# Editing a nanobody against a WGR domain-containing protein

The surface we are looking at is formed by one face of a helix and the strands beside it, on a WGR domain-containing protein from Gammaproteobacteria. It mixes hydrophobic side chains with a few charged ones, and a nanobody of 114 residues covers it, mainly with its CDR2 loop. Nothing here has been assayed: the structures and all effects on binding are a model's predictions.

The target, possibly one domain of the protein: MLSTWTKIEPTRNCYRFYAISLADDLFNAYVVSCAWGRIGAKKFRRKVVVFNSLEEAMTKIKYEESLRLKHQYQPA

The starting nanobody: QVQLVESGGGLVQVGGSLRLSCVVSGSIDFTGSMGWYRQAPGKRREMVADITFSGFTFYAGSVKGRFTISRDNAKKTSYLQMNNVKPEDTGVYYCRLYPSPPYWGQGTQVTVSS

Backbone model:
């Protein structure tokens, strides 16, 4: 599962993205990957967190989505 | 004031299908996660399904593959599609809207008959 968020404010030269993904692995782990940066740039930042339960992974996703909304991002 | 109204509950035969709806009204941004919970007589209220604002879904093991949660953010509505229902799915189904404090609906009864 993947969601992408954008914050585009041209008057402030703000063109940012934030991507969240959730995947299972073969070891019953739940992998939450976050990637973010400037839209169109060659480089971006990434963080991966592994959880032993789906509940914990969902809590992380909810938290990251709440921050995106608080900072005026919109789902794309 | 925020209000959650569930609908779509009722009597359904084993193996049948039912669709629950939860409409959120009032002066709130509809940006939180939504969930469906259920409570059978003599049991604790349990999570059935959860959906984030952007559409990540999470299901209790007992309903995975049979139930589908969805949301329509423009209509401020969450849906629970219940397929292949079983007697153990009988209970009062509650809609929940996050964040804290969580908002709850008043519940809708689902009864699965053989």
């Amino acid at each position: 599962m993947l969601s992408t968020w954008t914050k585009i404010e041209p008057t402030r030269n703000c063109y940012r993205f934030y991507a969240i993904s959730l995947a299972d692995d073969l070891f019953n782990a739940y992998v939450v990957s976050c990637a973010w940066g400037r839209i169109g740039a060659k480089k971006f930042r990434r963080k991966v967190v592994v959880f032993n339960s789906l509940e914990e992974a969902m809590t992380k996703i909810k938290y990251e989505e709440s921050l995106r909304l608080k900072h005026q991002y919109q789902p794309a | 004031q925020v209000q959650l109204v569930e609908s779509g509950g009722g009597l359904v035969q084993v193996g049948g299908s039912l669709r629950l709806s939860c409409v959120v009204s009032g002066s709130i941004d509809f940006t939180g996660s939504m969930g469906w919970y259920r409570q059978a007589p003599g049991k604790r209220r349990e999570m059935v399904a959860d959906i984030t604002f952007s559409g990540f879904t999470f299901y209790a093991g007992s309903v995975k593959g049979r139930f589908t949660i969805s949301r329509d953010n423009a209509k401020k509505t969450s849906y629970l599609q219940m397929n292949n229902v079983k007697p153990e799915d009988t209970g009062v189904y509650y809609c929940r809207l996050y964040p804290s404090p969580p908002y709850w609906g008043q519940g809708t009864q689902v009864t699965v008959s053989s």

We number residues sequentially along each chain, without an antibody numbering scheme. The target's helical surface presents Leu54, Glu55, Met58, Ile61, Lys62, Glu65 and Leu69. Its strands contribute Met1, Ser3, Trp5, Ile20, Ser21 and Leu22, and a loop adds Pro75. Each trial makes an edit to the running best, initially the starting nanobody, and is compared with it.

## Serine in place of Thr52

With serine in place of Thr52, in the binder's CDR2, predicted affinity falls. The threonine hydrogen-bonds to the target's Glu65. Serine keeps the hydroxyl and gives up only a methyl group, yet the variant cannot be placed reliably on the target, so we have no new contacts to explain the loss. We keep threonine.

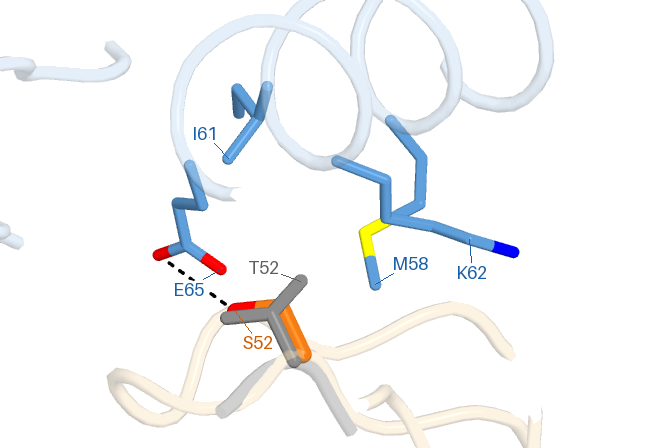
Serine in place of Thr52 near Ile61, Lys62 and Glu65, with the old side chain gray, the new one orange and the target's residues blue. Dashes in these pictures mark polar contacts in a single prediction; some don't hold up in repeat predictions, and the text doesn't count them.

## Leucine in place of Phe53

Leucine in place of the binder's Phe53 is predicted to be deleterious. This CDR2 ring rests against the target's Trp5, Leu69 and Pro75, while its backbone hydrogen-bonds to Glu65. The variant's position is uncertain, but leucine, though hydrophobic, probably cannot replace a broad, flat face against tryptophan and proline.

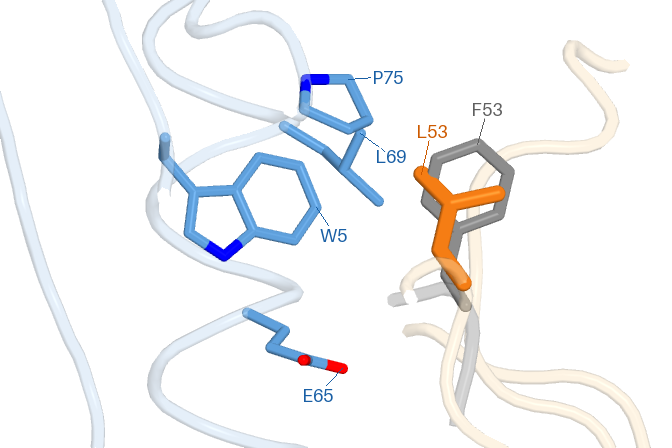
Leucine in place of Phe53, with the target's Trp5, Glu65, Leu69 and Pro75.

## Glutamine in place of Ser33

Over in CDR1, glutamine in place of Ser33 makes predicted affinity decrease sharply. The serine lies against the target's Lys62, which also forms a salt bridge with the binder's Asp50. No dependable arrangement emerges with glutamine; a longer side chain may crowd that lysine.

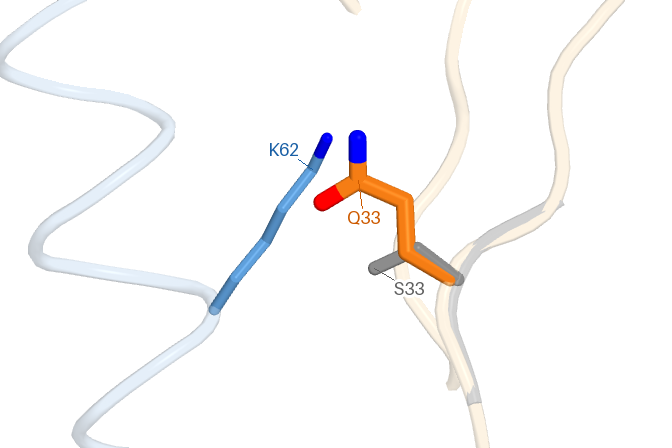
Glutamine in place of Ser33, laid onto the earlier design's pose, beside the target's Lys62.

## Tryptophan in place of Phe56

For tryptophan in place of Phe56, in CDR2, the predicted effect is negative. The phenylalanine nestles among the target's Met1, Leu2, Ser3, Ile20, Ser21, Leu22 and Ile61, a largely hydrophobic hollow between strands and helix. Tryptophan leaves the binding mode unresolved, perhaps because its double ring is too large for that space.

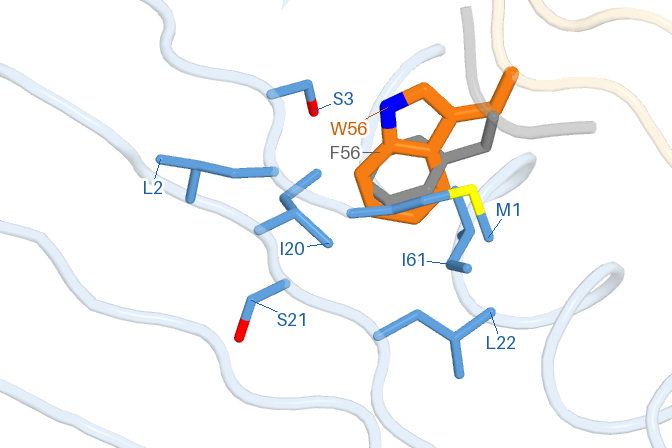
Tryptophan in place of Phe56, among target residues including Met1, Ile20, Leu22 and Ile61.

## Threonine in place of Phe56

Threonine in place of Phe56 is predicted to diminish binding greatly. The model cannot settle on a complex. A short, partly polar side chain would presumably fall short of the target's Ile20, Leu22 and Ile61, all of which the ring reaches.

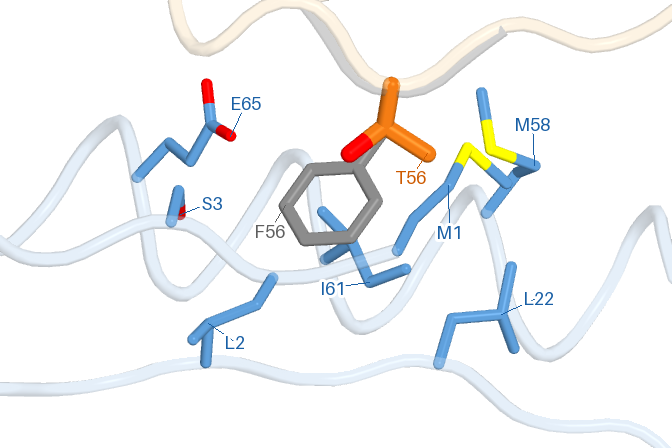
Threonine in place of Phe56, laid onto the earlier design's pose, near the target's Met1, Leu22 and Ile61.

## Asparagine in place of Thr52

Predicted affinity falls steeply with asparagine in place of Thr52. An amide can donate a hydrogen bond, as the threonine hydroxyl does to the target's Glu65, but its donor sits farther from the backbone. That geometry may be unsuitable here, although the modelled complex is too uncertain to show it.

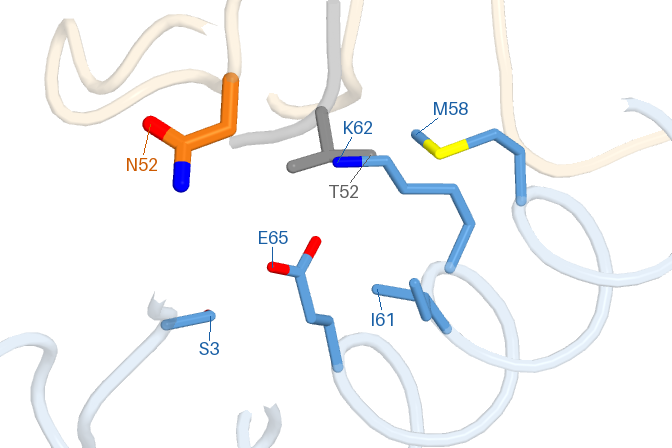
Asparagine in place of Thr52, with the target's Ser3, Ile61, Lys62 and Glu65.

## Tryptophan in place of Thr52

Tryptophan in place of Thr52 has a strongly negative predicted effect. It removes the hydroxyl that meets the target's Glu65 and brings a bulky ring up against the helix. No trustworthy pose results, and lack of room is a likely reason.

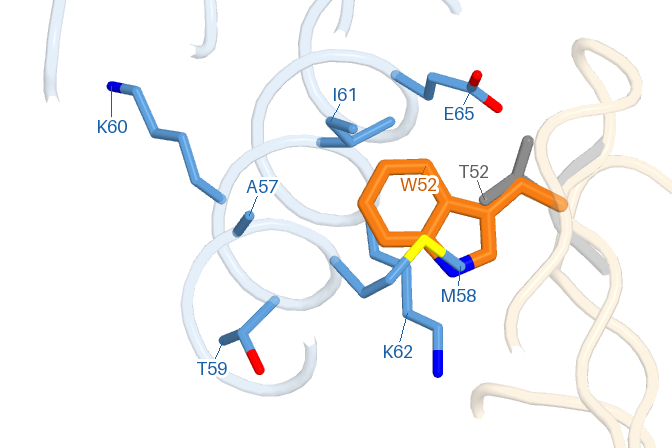
Tryptophan in place of Thr52, laid onto the earlier design's pose, near the target's Met58, Ile61, Lys62 and Glu65.

## Arginine in place of Ser54

When we put arginine in place of Ser54, in CDR2, predicted affinity decreases markedly. The serine hydrogen-bonds to the target's Ser3 and Glu65, touches Trp5, and also bonds to Glu65 through its backbone. Arginine might seem a natural partner for glutamate, but the variant finds no clear seat. Its length probably disrupts this close network.

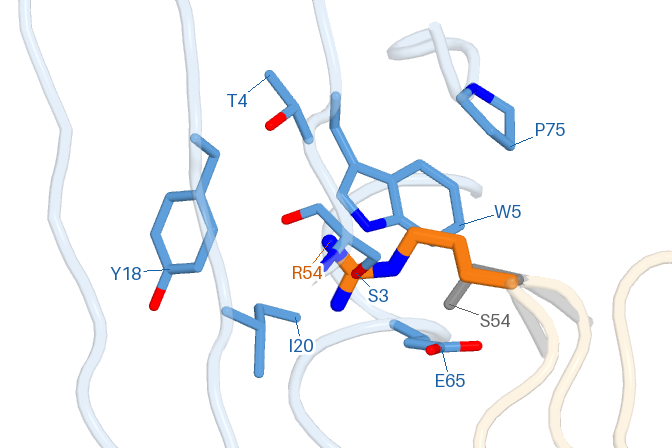
Arginine in place of Ser54, laid onto the earlier design's pose, near the target's Ser3, Trp5 and Glu65.

## Alanine in place of Phe56

Alanine in place of Phe56 is predicted to be highly deleterious. Only a methyl group remains where the ring lay between the target's strands and Ile61. The pose becomes unreliable, as we might expect if the hollow is left empty. The starting nanobody is still the running best.

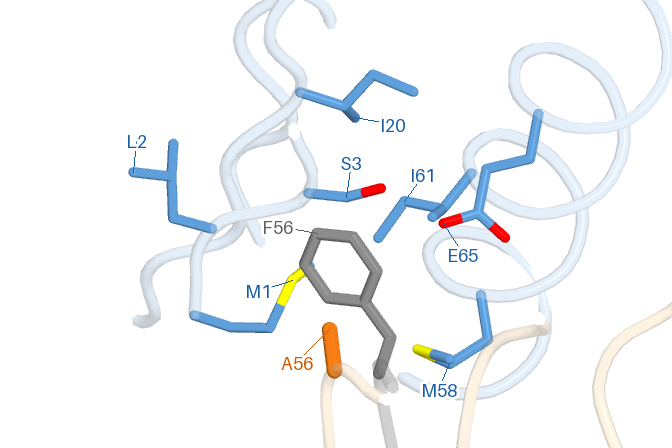
Alanine in place of Phe56, with the target's Met1, Ser3, Ile20 and Ile61.

## Aspartate in place of Tyr98

With aspartate in place of Tyr98, in the binder's CDR3, predicted affinity rises. Both old and new side chains only graze the target's Lys62, so the contacts do not explain the gain. A negative charge near the lysine may help at a distance, but no new salt bridge appears. We carry Asp98 forward in the running best.

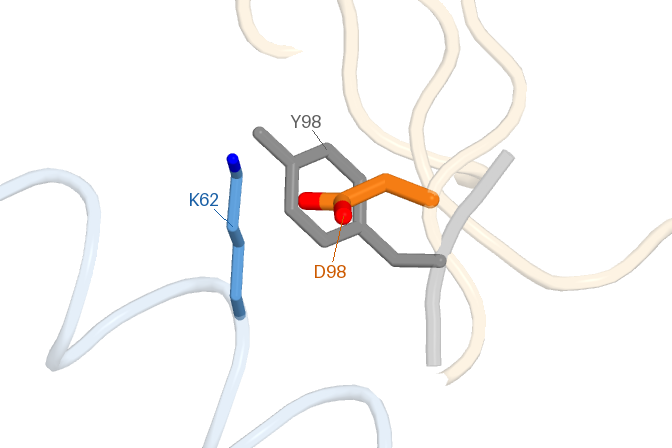
Aspartate in place of Tyr98, beside the target's Lys62.

## Lysine in place of Phe53

Lysine in place of Phe53 is predicted to diminish binding severely. A flexible, charged chain replaces the ring that meets the target's Trp5, Leu69 and Pro75, and the binder's placement becomes doubtful. Together with the leucine result, this suggests that the patch prefers an aromatic face and tolerates charge especially poorly.

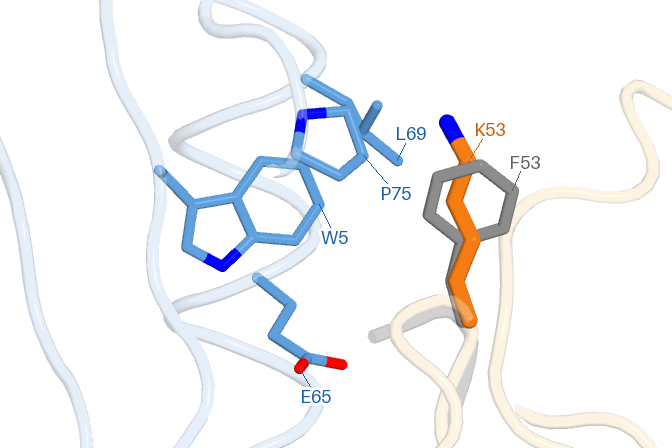
Lysine in place of Phe53, with the target's Trp5, Glu65, Leu69 and Pro75.

## Serine in place of Thr52

Serine in place of Thr52, now on the design carrying Asp98, is predicted to boost binding. The serine keeps threonine's hydrogen bond to the target's Glu65. This same edit lowered predicted affinity with Tyr98 present, so we cannot say that removing the methyl helps in itself. The outcome appears to depend on the background, for reasons the contacts do not reveal. Ser52 joins the running best.

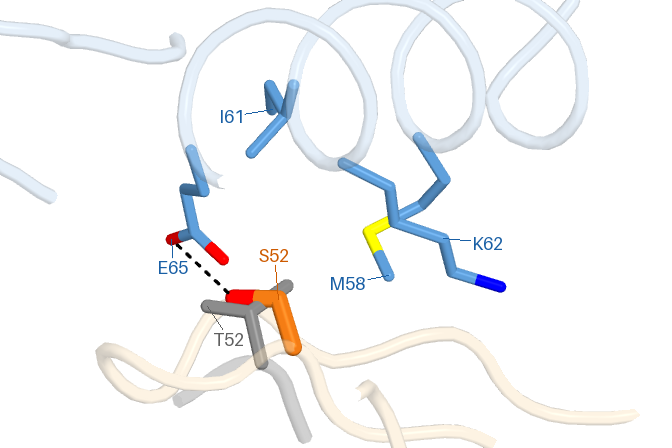
Serine in place of Thr52, with the target's Met58, Ile61, Lys62 and Glu65.

## Alanine in place of Ser52

For alanine in place of Ser52, the predicted effect is strongly negative. Alanine is serine without its hydroxyl, so it cannot make the side-chain hydrogen bond to the target's Glu65, and no reliable complex is found. We can infer that smallness alone is insufficient here: the hydroxyl seems to matter.

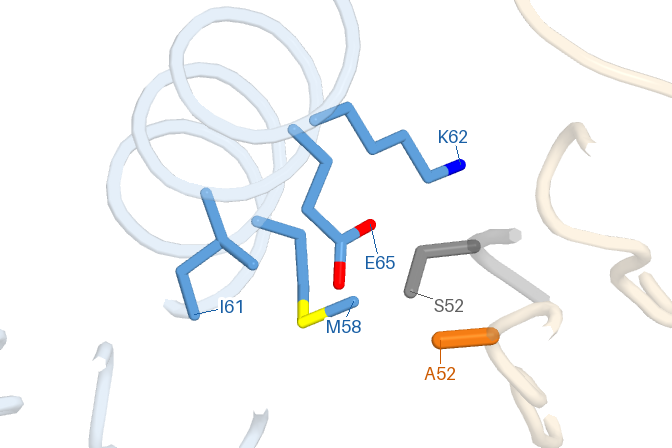
Alanine in place of Ser52, near the target's Ile61, Lys62 and Glu65.

## Tyrosine in place of Thr57

Predicted affinity decreases with tyrosine in place of Thr57, in CDR2. The threonine just brushes the target's Leu54 and Met58. Tyrosine instead leans on Met1, and the binder's Phe56 picks up a contact with Leu2. These added contacts do not account for the loss, and they remind us that touching more of the target need not improve a design. Threonine stays.

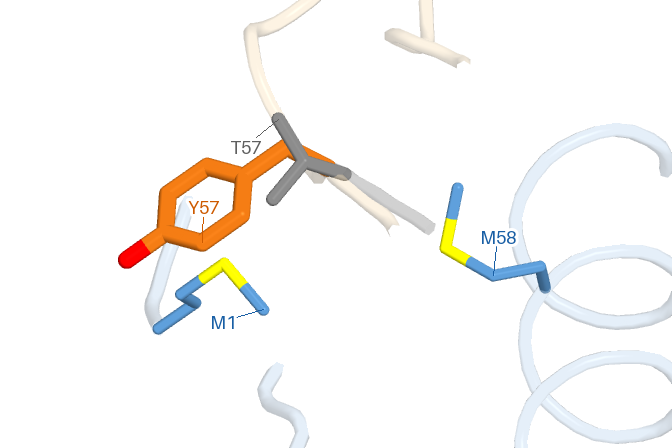
Tyrosine in place of Thr57, with the target's Met1 and Met58.

## Tyrosine in place of Ser33

Tyrosine in place of Ser33 makes predicted affinity fall a long way. Where serine touches the target's Lys62, tyrosine lies against Met58, Lys62 and Glu65 and hydrogen-bonds to the glutamate. But the nanobody now sits in a different pose. As with glutamine, the original arrangement may have no room for a larger residue.

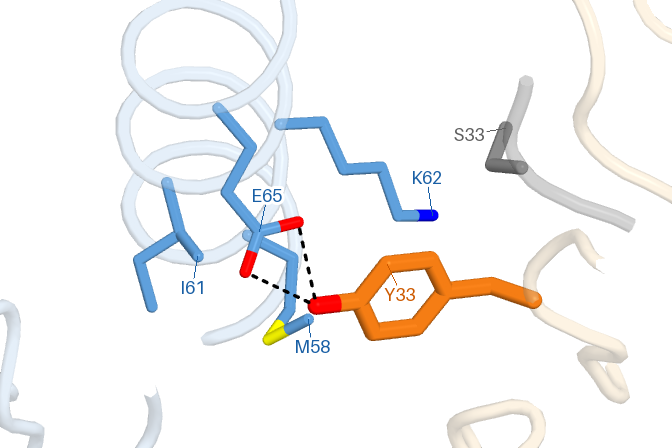
Tyrosine in place of Ser33, with the target's Met58, Ile61, Lys62 and Glu65.

## Asparagine in place of Phe58

Asparagine in place of the binder's Phe58, in CDR2, is predicted to be beneficial. The ring lies across the target's Leu54, Glu55 and Met58, whereas asparagine keeps only the contact with Leu54. A smaller polar group may sit more comfortably near the charged Glu55, but that is conjecture, since lost contacts alone do not explain a gain. The running best now carries Ser52, Asn58 and Asp98.

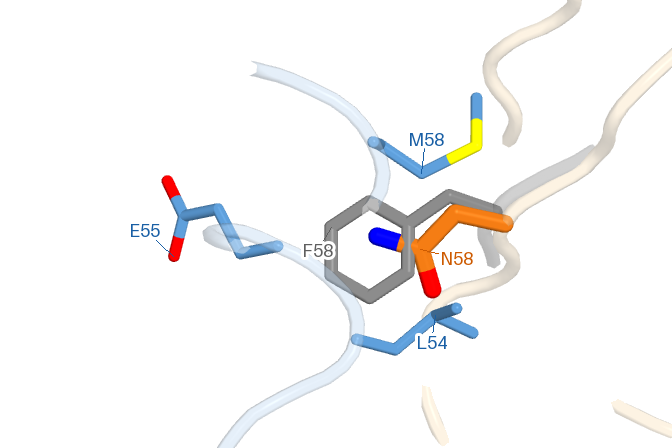
Asparagine in place of Phe58, with the target's Leu54, Glu55 and Met58.

## Leucine in place of Phe56

With leucine in place of Phe56, predicted affinity decreases greatly. In the running best, the ring contacts the target's Met1, Ser3, Ile20, Ser21, Leu22, Met58 and Ile61. Leucine preserves the hydrophobic character, yet the model cannot dock the variant with any certainty. Alongside tryptophan, threonine and alanine, this suggests that the hollow selects for both size and shape.

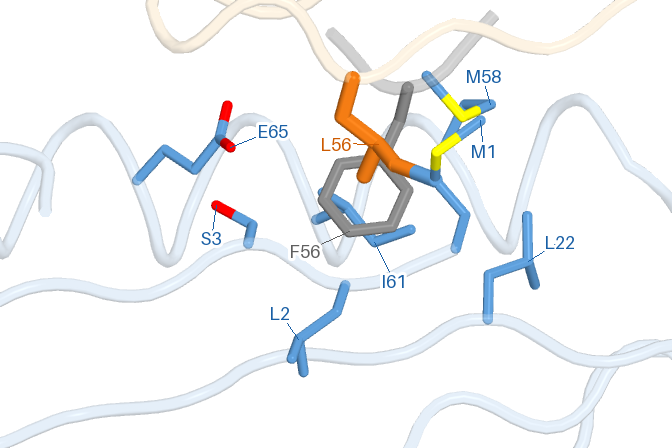
Leucine in place of Phe56, near the target's Met1, Leu22, Met58 and Ile61.

## Tyrosine in place of Ser33

Tyrosine in place of Ser33, now with Asn58 present, is predicted to be strongly deleterious. This time no well-defined pose emerges at all. Shrinking the binder's residue 58 has not rescued the edit, which fits the idea that space beside the target's Lys62 is tight. We keep serine.

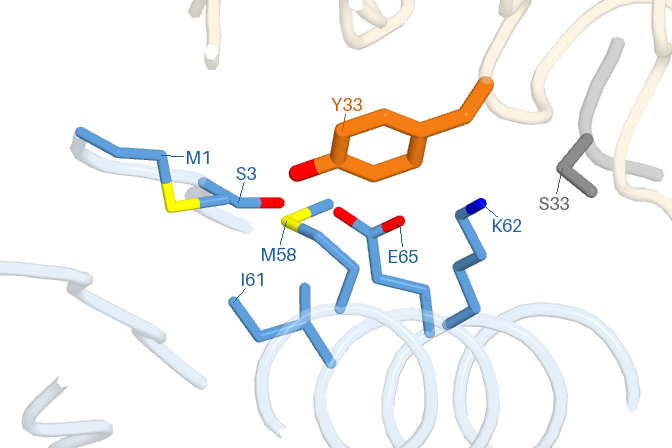
Tyrosine in place of Ser33, near the target's Met58, Ile61, Lys62 and Glu65.

## What this target wants from a binder

The best design overall has serine in place of Thr52, asparagine in place of Phe58 and aspartate in place of Tyr98. Its predicted affinity is far higher than the starting nanobody's, and its interface is modelled with confidence.

Its sequence is: QVQLVESGGGLVQVGGSLRLSCVVSGSIDFTGSMGWYRQAPGKRREMVADISFSGFTNYAGSVKGRFTISRDNAKKTSYLQMNNVKPEDTGVYYCRLDPSPPYWGQGTQVTVSS

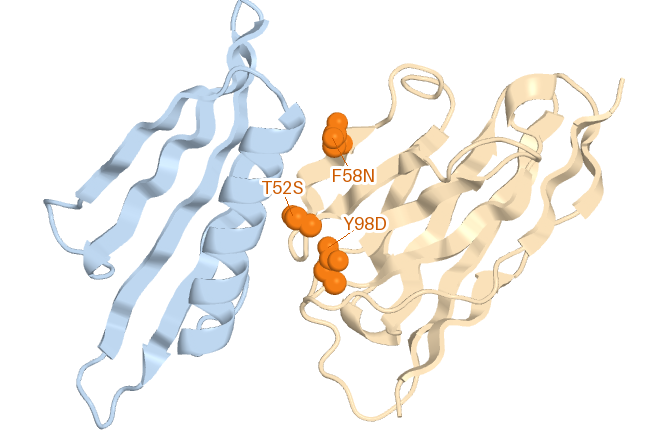
The final complex, with the target pale blue, the binder pale orange and the side chains that differ from the start as orange spheres.

The predictions favor an interface carried by CDR2, with two phenylalanines on hydrophobic ground. The binder's Phe56 occupies the hollow around the target's Met1, Ile20, Leu22 and Ile61, while its Phe53 covers Trp5, Leu69 and Pro75. Every replacement tried for either ring is predicted to weaken binding.

Between those patches, the target's Glu65 is best served by small hydroxyl side chains at binder positions 52 and 54, supported by backbone hydrogen bonds from residues 53 and 54. At position 52, serine is favored over threonine only in the design with Asp98.

Around the target's Lys62, the predictions favor a small Ser33 and aspartate over tyrosine at position 98. The binder's Asp50 salt bridge to that lysine and its Thr31 contact with Leu69 persist, though neither residue was edited. Near the target's Leu54, asparagine is preferred to phenylalanine at binder position 58.

Finally, the predictions argue against added bulk at binder positions 33, 52, 54 and 57, against losing the hydroxyl at 52, and against charge at 53. On this surface, they favor a close fit of each side chain over simply adding contacts.